# Designing an antibody Fv against a nuclear transport factor 2 family protein

The target is a nuclear transport factor 2 family protein from Gammaproteobacteria.

Target sequence: MSKELELAKYYFDLSNTSDFTAIATLFDEKSTFCTRNLDYFIGVKNIMSMQKAHHGSYQKLHWEVTTVEEVKSGVIRFEFDFSGLNKVNELIQFSGIEYVVIRDGIIRHIDIRSA

Starting Fv, with each chain numbered sequentially (H: marks heavy-chain residues, L: light-chain residues, and target residues have no prefix): VH: QVQLQQSGPGLVKPSGTLSLTCAVSGASLSDYFFFSWVRQSPGRGLEWIGGILTTGRTVYSPSLKSRVTMSVDQPKNQFSLHLTSVTAADTAVYYCARKRPGFDYWGQGTLVTVSS VL: DIQLTQSPSSLSVSVGDRVTITCRASQAISNALAWYQQKPGKAPKLLLYAVDNLASGVPSRFSGSGSGTDFTLTISSLQPEDFATYYCQHHYDGYFFGGGTKVEIK

A model of the two together, with the target as the first chain:
């Protein structure tokens, strides 16, 4: 199993526990993140601010990975089911596809699409 | 199976440098991504000092950032802590730990006393 | 910094008692909370992560609950080996521990 695949899986584990201290070490100032709403973020500072705001809008949240595959060297594709209980007790659910692009031990880009 | 074994001197002079090493056995450092140092002093609770990815990238507690460095020695399967300009306030039991998902494996602890 | 306040600071209890320990964060931390047990002379032991997930080998009498700012560790029926100090810890922004709750024999 490649180091890139293991790192991408670790990122999902960290996301599921909202461990932003560790997550921040996986990105740098050139990293990019595109959300399923086509919001685009450049740099670890902006990515972490967005991630904290997103996770902070939920009381509970979980990404259940259903499929993971390194589709090209350093390009990992996840399929997942998201479930979250927001601050007004509404259950938000959707399925998605996430590409995690890794070079030299750094997440270069994350791209999320609705399934 | 996985063990974290600490080593380093237990006595450090004021204004000196505290240096500790954590050796990993039963697994490679490359099997775990994030390691940390945590300290505990009498009358104080647990205090996180900093963490290091096995790739060498670090994150430090803001209160200690100016005095702390950490490093990884992949060939020796070890990671290290250096804390400079120590005072009596740095006297504590120091632990290394790995994180996945919480801090689930800890070293045995090393009491470091800062005394003249 | 996000502060964690544990209460109570100590408990005097008997074997078989239900024990409840609370942890309050100074701002919302989503599910970024873990619980640890520590006995004298020993390193902390992970009990729960992400609020309510039991760590490997931890007995089911331990459970966690809460969200946002208010969190609880419950021991449903205290056993002799459960006399210890318990710490909450968040990992939302930095890693910070609560002040601890000492659970003592009555």
């Amino acid at each position: 199993m490649s180091k890139e695949l293991e790192l991408a899986k670790y990122y999902f584990d960290l996301s599921n526990t909202s461990d932003f201290t560790a997550i921040a070490t996986l990105f740098d100032e050139k990293s990019t993140f595109c959300t399923r709403n086509l919001d685009y973020f450049i740099g670890v500072k902006n990515i972490m601010s967005m991630q904290k705001a997103h996770h902070g809008s939920y009381q509970k949240l979980h990404w259940e990975v259903t499929t993971v595959e390194e589709v090209k060297s350093g390009v990992i594709r996840f399929e997942f089911d998201f479930s979250g209980l927001n601050k007004v007790n509404e259950l938000i659910q959707f399925s998605g596809i996430e590409y995690v692009v890794i070079r030299d031990g750094i997440i270069r880009h994350i791209d999320i699409r609705s399934a | 199976q996985v063990q974290l074994q600490q080593s380093g001197p237990g006595l450090v002079k004021p204004s000196g440098t505290l240096s500790l090493t954590c050796a990993v056995s039963g697994a490679s450092l490359s099997d775990y991504f994030f390691f940390s140092w945590v300290r505990q002093s009498p009358g104080r609770g647990l205090e996180w000092i900093g963490g290091i990815l096995t790739t060498g990238r670090t994150v430090y507690s803001p209160s200690l950032k100016s005095r702390v460095t950490m490093s990884v020695d992949q060939p020796k399967n070890q990671f290290s802590l250096h804390l400079t300009s120590v005072t009596a306030a740095d006297t504590a039991v120091y632990y290394c730990a790995r994180k996945r998902p919480g801090f689930d494996y800890w070293g045995q602890g090393t009491l470091v006393t800062v005394s003249s | 910094d996000i502060q964690l306040t544990q209460s109570p600071s100590s408990l005097s209890v008997s074997v078989g008692d239900r024990v409840t320990i609370t942890c309050r964060a100074s701002q919302a931390i989503s599910n970024a909370l873990a619980w640890y047990q520590q006995k004298p002379g020993k390193a902390p032991k992970l009990l729960l992560y992400a609020v309510d997930n039991l760590a490997s080998g931890v007995p089911s009498r331990f459970s966690g609950s809460g969200s946002g700012t208010d969190f609880t560790l419950t021991i449903s029926s205290l056993q002799p080996e459960d006399f210890a100090t318990y710490y909450c810890q968040h990992h939302y922004d930095g890693y910070f521990f609560g002040g601890g709750t000492k659970v003592e024999i009555k």

All structures and binding outcomes here are computed predictions, not experimental measurements.

## The light-chain loops and CDR-H3

Step 1 is L:A32G, at a CDR-L1 alanine that packs against S18. The design ranks about level with the start, which remains the working design. Glycine only grazes T17 and S18, while L:Y92 picks up packing on S18, perhaps making up for the missing methyl group.

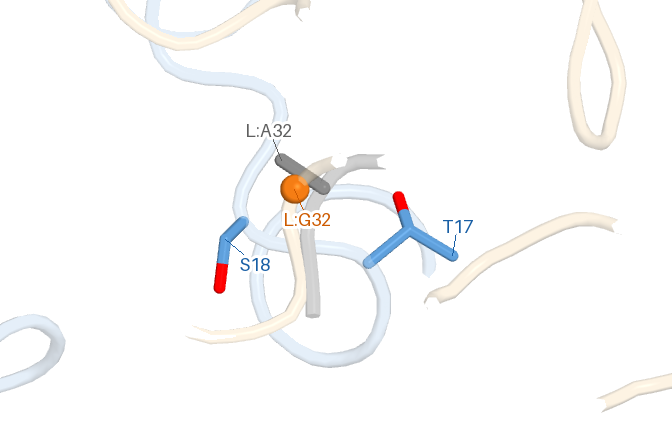
L:A32G beside T17 and S18, with the old side chain gray, the new one orange and target residues blue. Dashes in these pictures mark polar contacts in a single prediction; the discussion ignores those that don't recur across predictions.

Step 2, H:R100W, replaces a CDR-H3 arginine that packs on Y10 and forms a salt bridge with D13. Predicted affinity holds steady. Tryptophan keeps the Y10 packing and hydrogen-bonds to D13, so a neutral partner seems to serve as well as a charged one.

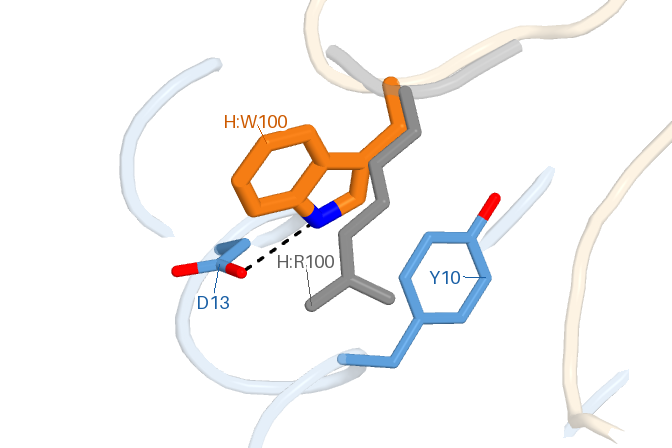
H:R100W with Y10 and D13.

Step 3 combines H:R100A, at the same arginine, with L:D93L, at a CDR-L3 aspartate salt-bridged to K52. The ranking hardly moves. Alanine merely brushes L14, and leucine brushes T21 and K52. Both salt bridges appear dispensable, possibly because water competes for these charges.

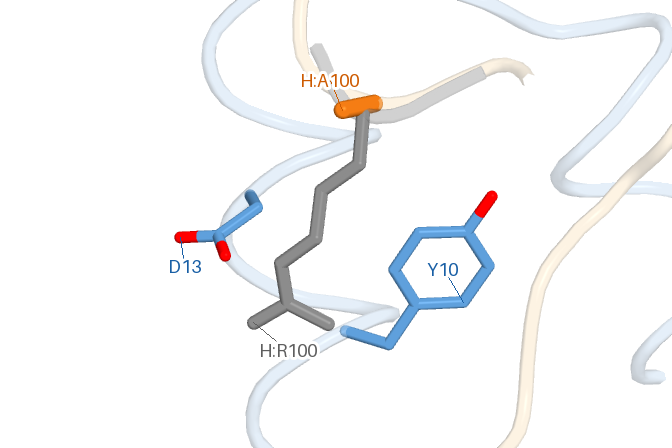
H:R100A with Y10 and D13.

Step 4 pairs L:A32V, at the alanine on S18, with L:Y95L, at a CDR-L3 tyrosine that hydrogen-bonds to D19 and packs on D19 and T21. Predicted affinity falls sharply, and the pair is dropped. Valine packs on S18 and F20, but leucine scarcely reaches T21, and H:K99 and L:S30 also lose contacts. Removing the tyrosine's ring and hydroxyl is a plausible cause, though crowding by valine cannot be excluded.

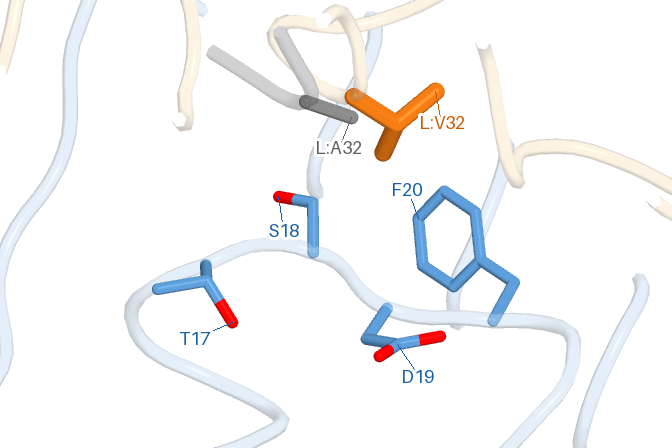
L:A32V with T17, S18, D19 and F20.

Step 5 makes L:G94Q in CDR-L3, where the glycine backbone hydrogen-bonds to T21. The design ranks much as before and is not kept. Glutamine makes the same bond, as one would expect of a main-chain contact.

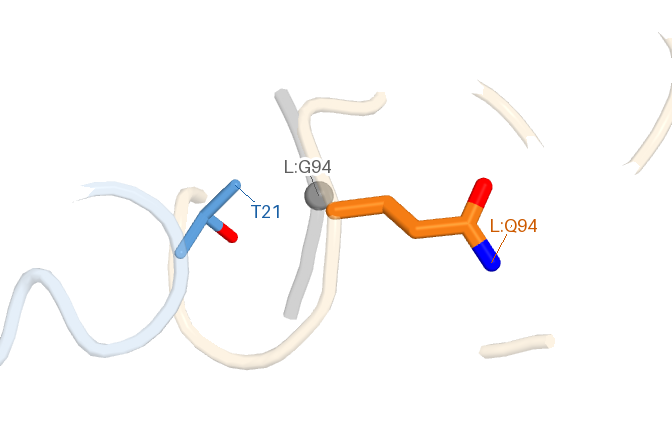
L:G94Q next to T21.

## CDR-H2 and the surface around T25

Step 6 is H:L53Y, at a CDR-H2 leucine packed against T25 and L26. This variant ranks higher and becomes the working design. Tyrosine retains both contacts, extends to L7 and hydrogen-bonds to the backbone of G105. It likely suits the site by covering nonpolar helix surface while offering a polar tip to the neighboring loop.

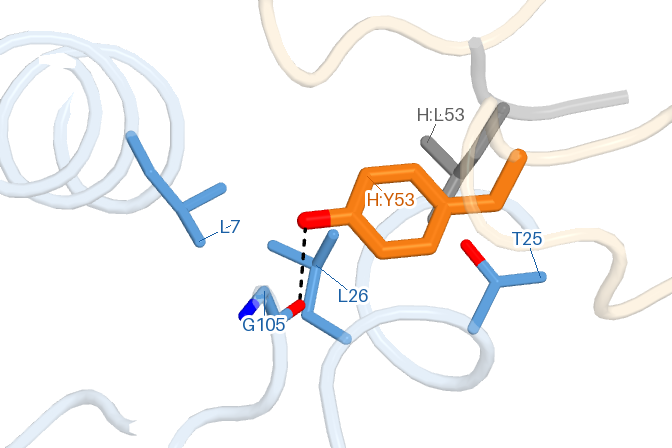
H:L53Y among L7, T25, L26 and G105.

## The contacts around K52, H55 and K3

Step 7, L:Y92H, changes a CDR-L3 tyrosine that packs on F20 and hydrogen-bonds to the backbones of K52 and G56. Predicted affinity is essentially unchanged, so tyrosine stays. Histidine packs on F20 and K52 without those bonds, suggesting that ring packing is enough here.

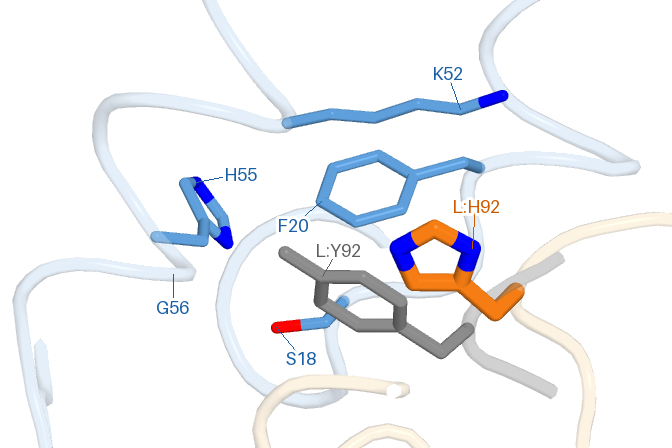
L:Y92H with S18, F20, K52, H55 and G56.

Step 8 introduces H:S30A and H:F33W in CDR-H1, where the serine hydrogen-bonds to K3 and the phenylalanine packs on Y10. The pair ranks lower and is set aside. Alanine barely meets K3, whereas tryptophan spreads over K3, L7 and Y10. The lost hydrogen bond or an awkward fit of the larger ring could be responsible.

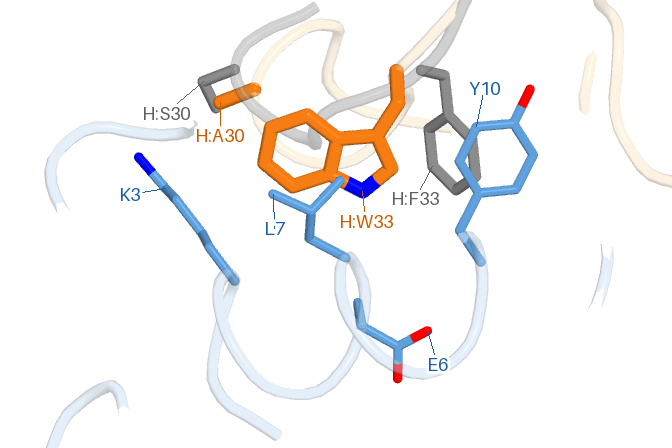
H:F33W and H:S30A with K3, E6, L7 and Y10.

Step 9 joins H:V59T, at a CDR-H2 valine lying on T21 and T25, to L:S30Y, at a CDR-L1 serine bonded to the backbones of H55 and Y58. Predicted affinity falls steeply, and neither mutation is kept. Threonine packs only on T25. Tyrosine rests on G56 without the serine's hydrogen bonds, and L:N31 and L:Y92 lose bonds to the target backbone too. A bulky ring may displace this polar network, although the two mutations are not separated.

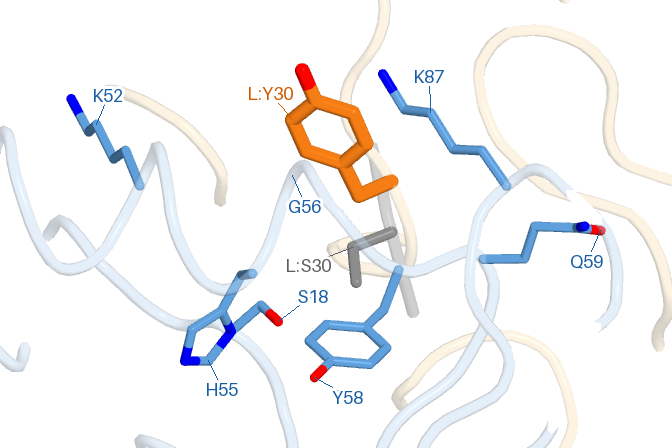
L:S30Y with nearby residues including H55, G56 and Y58.

Step 10 makes L:H91S and L:Y92W in CDR-L3. The histidine packs on T17 and D19 and bonds to the T17 backbone, while the tyrosine has its contacts with F20, K52 and G56. Predicted affinity rises, and both mutations enter the working design. Serine packs on D19 and uses its backbone to bond with F20 and T21, and tryptophan covers S18, F20, K52, H55 and G56. A small residue may let the loop settle while its large neighbor buries more surface, but the credit belongs to the pair.

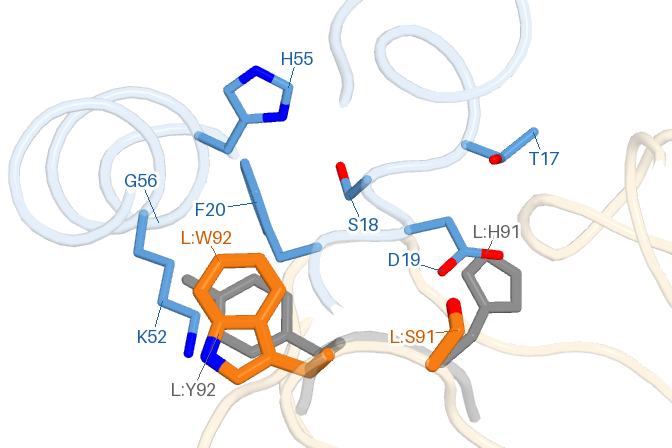
L:Y92W and L:H91S with T17, S18, D19, F20, K52, H55 and G56.

## The heavy-chain loops and their light-chain neighbors

Step 11 is H:V59A, at the valine on T21 and T25. The ranking stays about the same, and valine is retained. Alanine makes only glancing contact with T21, so this packing seems to contribute little. That points tentatively to L:S30Y as the trouble in step 9.

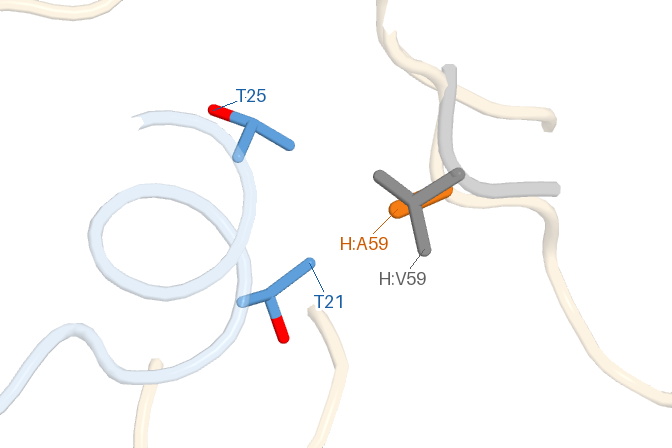
H:V59A with T21 and T25.

Step 12, H:Y53N, replaces the tyrosine that packs on L7, T25 and L26 and bonds to the G105 backbone. There is no clear shift in predicted affinity, and tyrosine stays. Asparagine gives up those contacts but hydrogen-bonds to both the backbone and side chain of T25. Ring size alone therefore seems an incomplete explanation for step 6: tyrosine and asparagine both offer a hydrogen-bonding side chain, which leucine lacks.

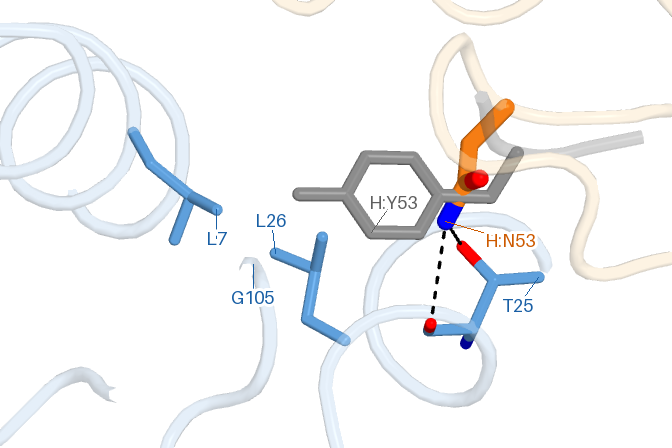
H:Y53N with L7, T25, L26 and G105.

Step 13 combines H:Y32L, at a CDR-H1 tyrosine packed on K3, L7 and G105, with L:Y49F, at a framework tyrosine that grazes T17. The result ranks alongside the working design and is not adopted. Leucine has no stable target contact, and phenylalanine still only grazes T17. New packing by H:F33 on E6 and L7, and by H:Y53 on G105, may compensate.

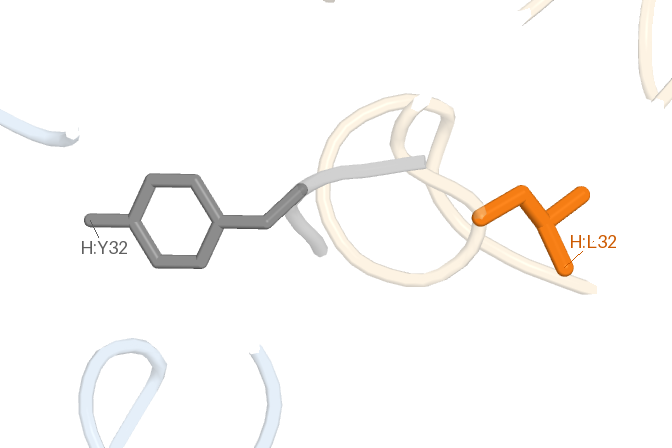
H:Y32L, with the old binder laid onto the new pose and no target residue near enough to draw.

Step 14 makes H:F33W, at the phenylalanine on Y10, together with L:A50L, at a CDR-L2 alanine on T17. The design ranks lower and is discarded. Leucine still packs on T17, but tryptophan finds no lasting contact. Other CDR-H1 contacts with K3, Y10 and G105 disappear, and H:D31 approaches the like-charged E6. Tryptophan may unsettle the loop here and in step 8, though it is never tested alone.

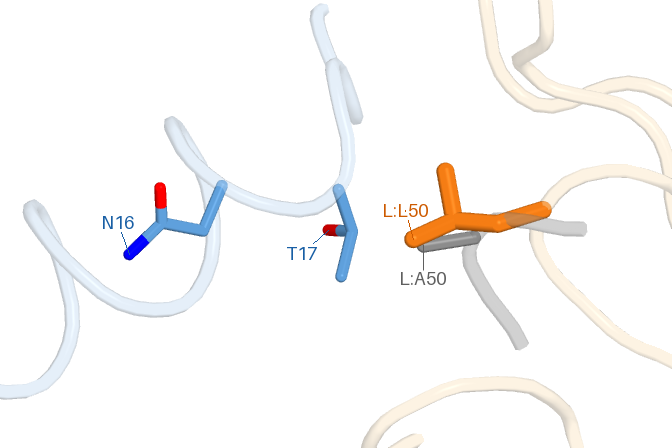
L:A50L beside N16 and T17.

Step 15, L:G94L, returns to the glycine whose backbone bonds to T21. Predicted affinity neither rises nor falls appreciably, so glycine remains. Like glutamine, leucine preserves the bond and adds no contact of its own.

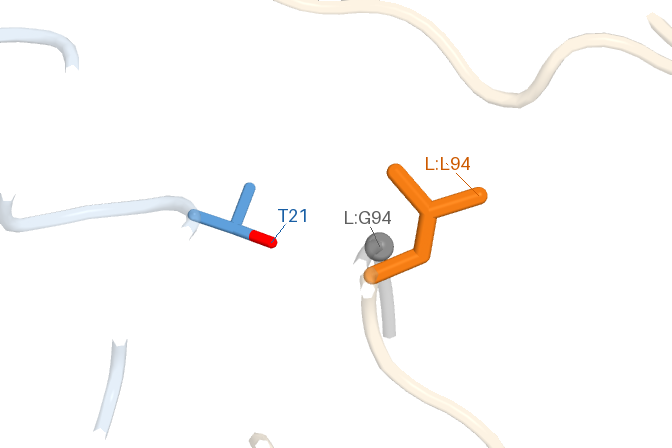
L:G94L next to T21.

Step 16 is H:R100F, at the arginine that contacts Y10 and D13. The variant ranks about the same and is not carried forward. Phenylalanine packs on both residues without a salt bridge, again suggesting that this position needs no charge.

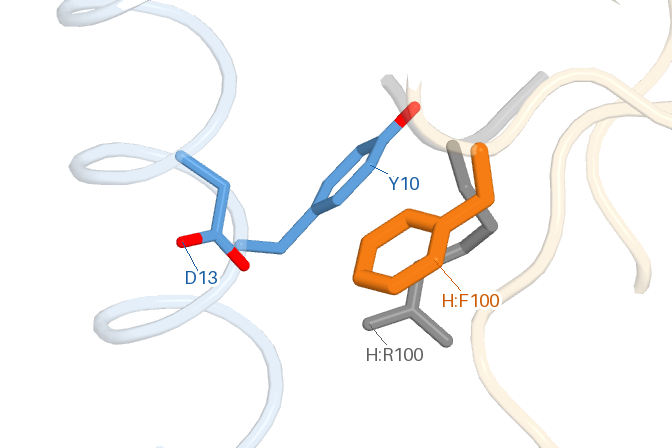
H:R100F with Y10 and D13.

Step 17 makes H:K99L in CDR-H3. The lysine packs on D19, forms a salt bridge with it, and bonds to Y10 through its own backbone. Predicted affinity rises, and the mutation is kept. Leucine preserves the Y10 bond and packs on L14, while H:P101 settles against D13 and T17 and H:R100 loses its contacts. Nonpolar packing probably repays the lost salt bridges, and it avoids the cost of stripping water from a lysine.

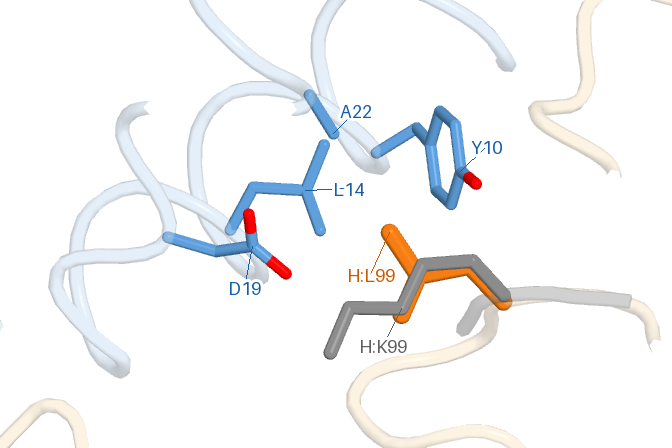
H:K99L with Y10, L14, D19 and A22.

## What the target asks of a binder

The best design carries H:L53Y, H:K99L, L:H91S and L:Y92W. It ranks far higher than the start, and its interface is predicted with confidence.

Final sequence: VH: QVQLQQSGPGLVKPSGTLSLTCAVSGASLSDYFFFSWVRQSPGRGLEWIGGIYTTGRTVYSPSLKSRVTMSVDQPKNQFSLHLTSVTAADTAVYYCARLRPGFDYWGQGTLVTVSS VL: DIQLTQSPSSLSVSVGDRVTITCRASQAISNALAWYQQKPGKAPKLLLYAVDNLASGVPSRFSGSGSGTDFTLTISSLQPEDFATYYCQHSWDGYFFGGGTKVEIK

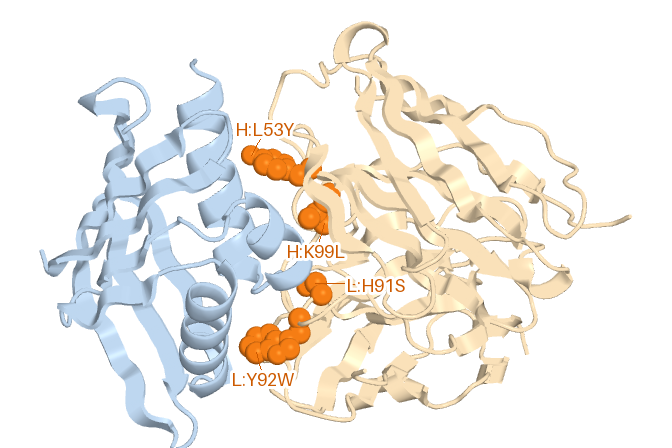
The final complex, with the target pale blue, the binder pale orange and side chains that differ from the start shown as orange spheres.

The predictions favor leucine over lysine at H:99, facing L14, and a hydrogen-bonding side chain at H:53, where tyrosine bridges L7, T25, L26 and G105 and asparagine does about as well. In CDR-L3 they favor a small L:S91 paired with a broad L:W92 across F20, K52 and H55. Salt bridges to D13, D19 and K52 appear optional, and H:59, H:100 and L:94 tolerate varied side chains.

They also favor keeping L:Y95 on D19 and T21, H:F33 on Y10, H:S30 at K3, and small residues at L:30, L:32 and L:50. The changes to avoid are added bulk at H:33 or along CDR-L1 and loss of the L:95 tyrosine, with the caution that every decline in predicted affinity comes from a pair of mutations.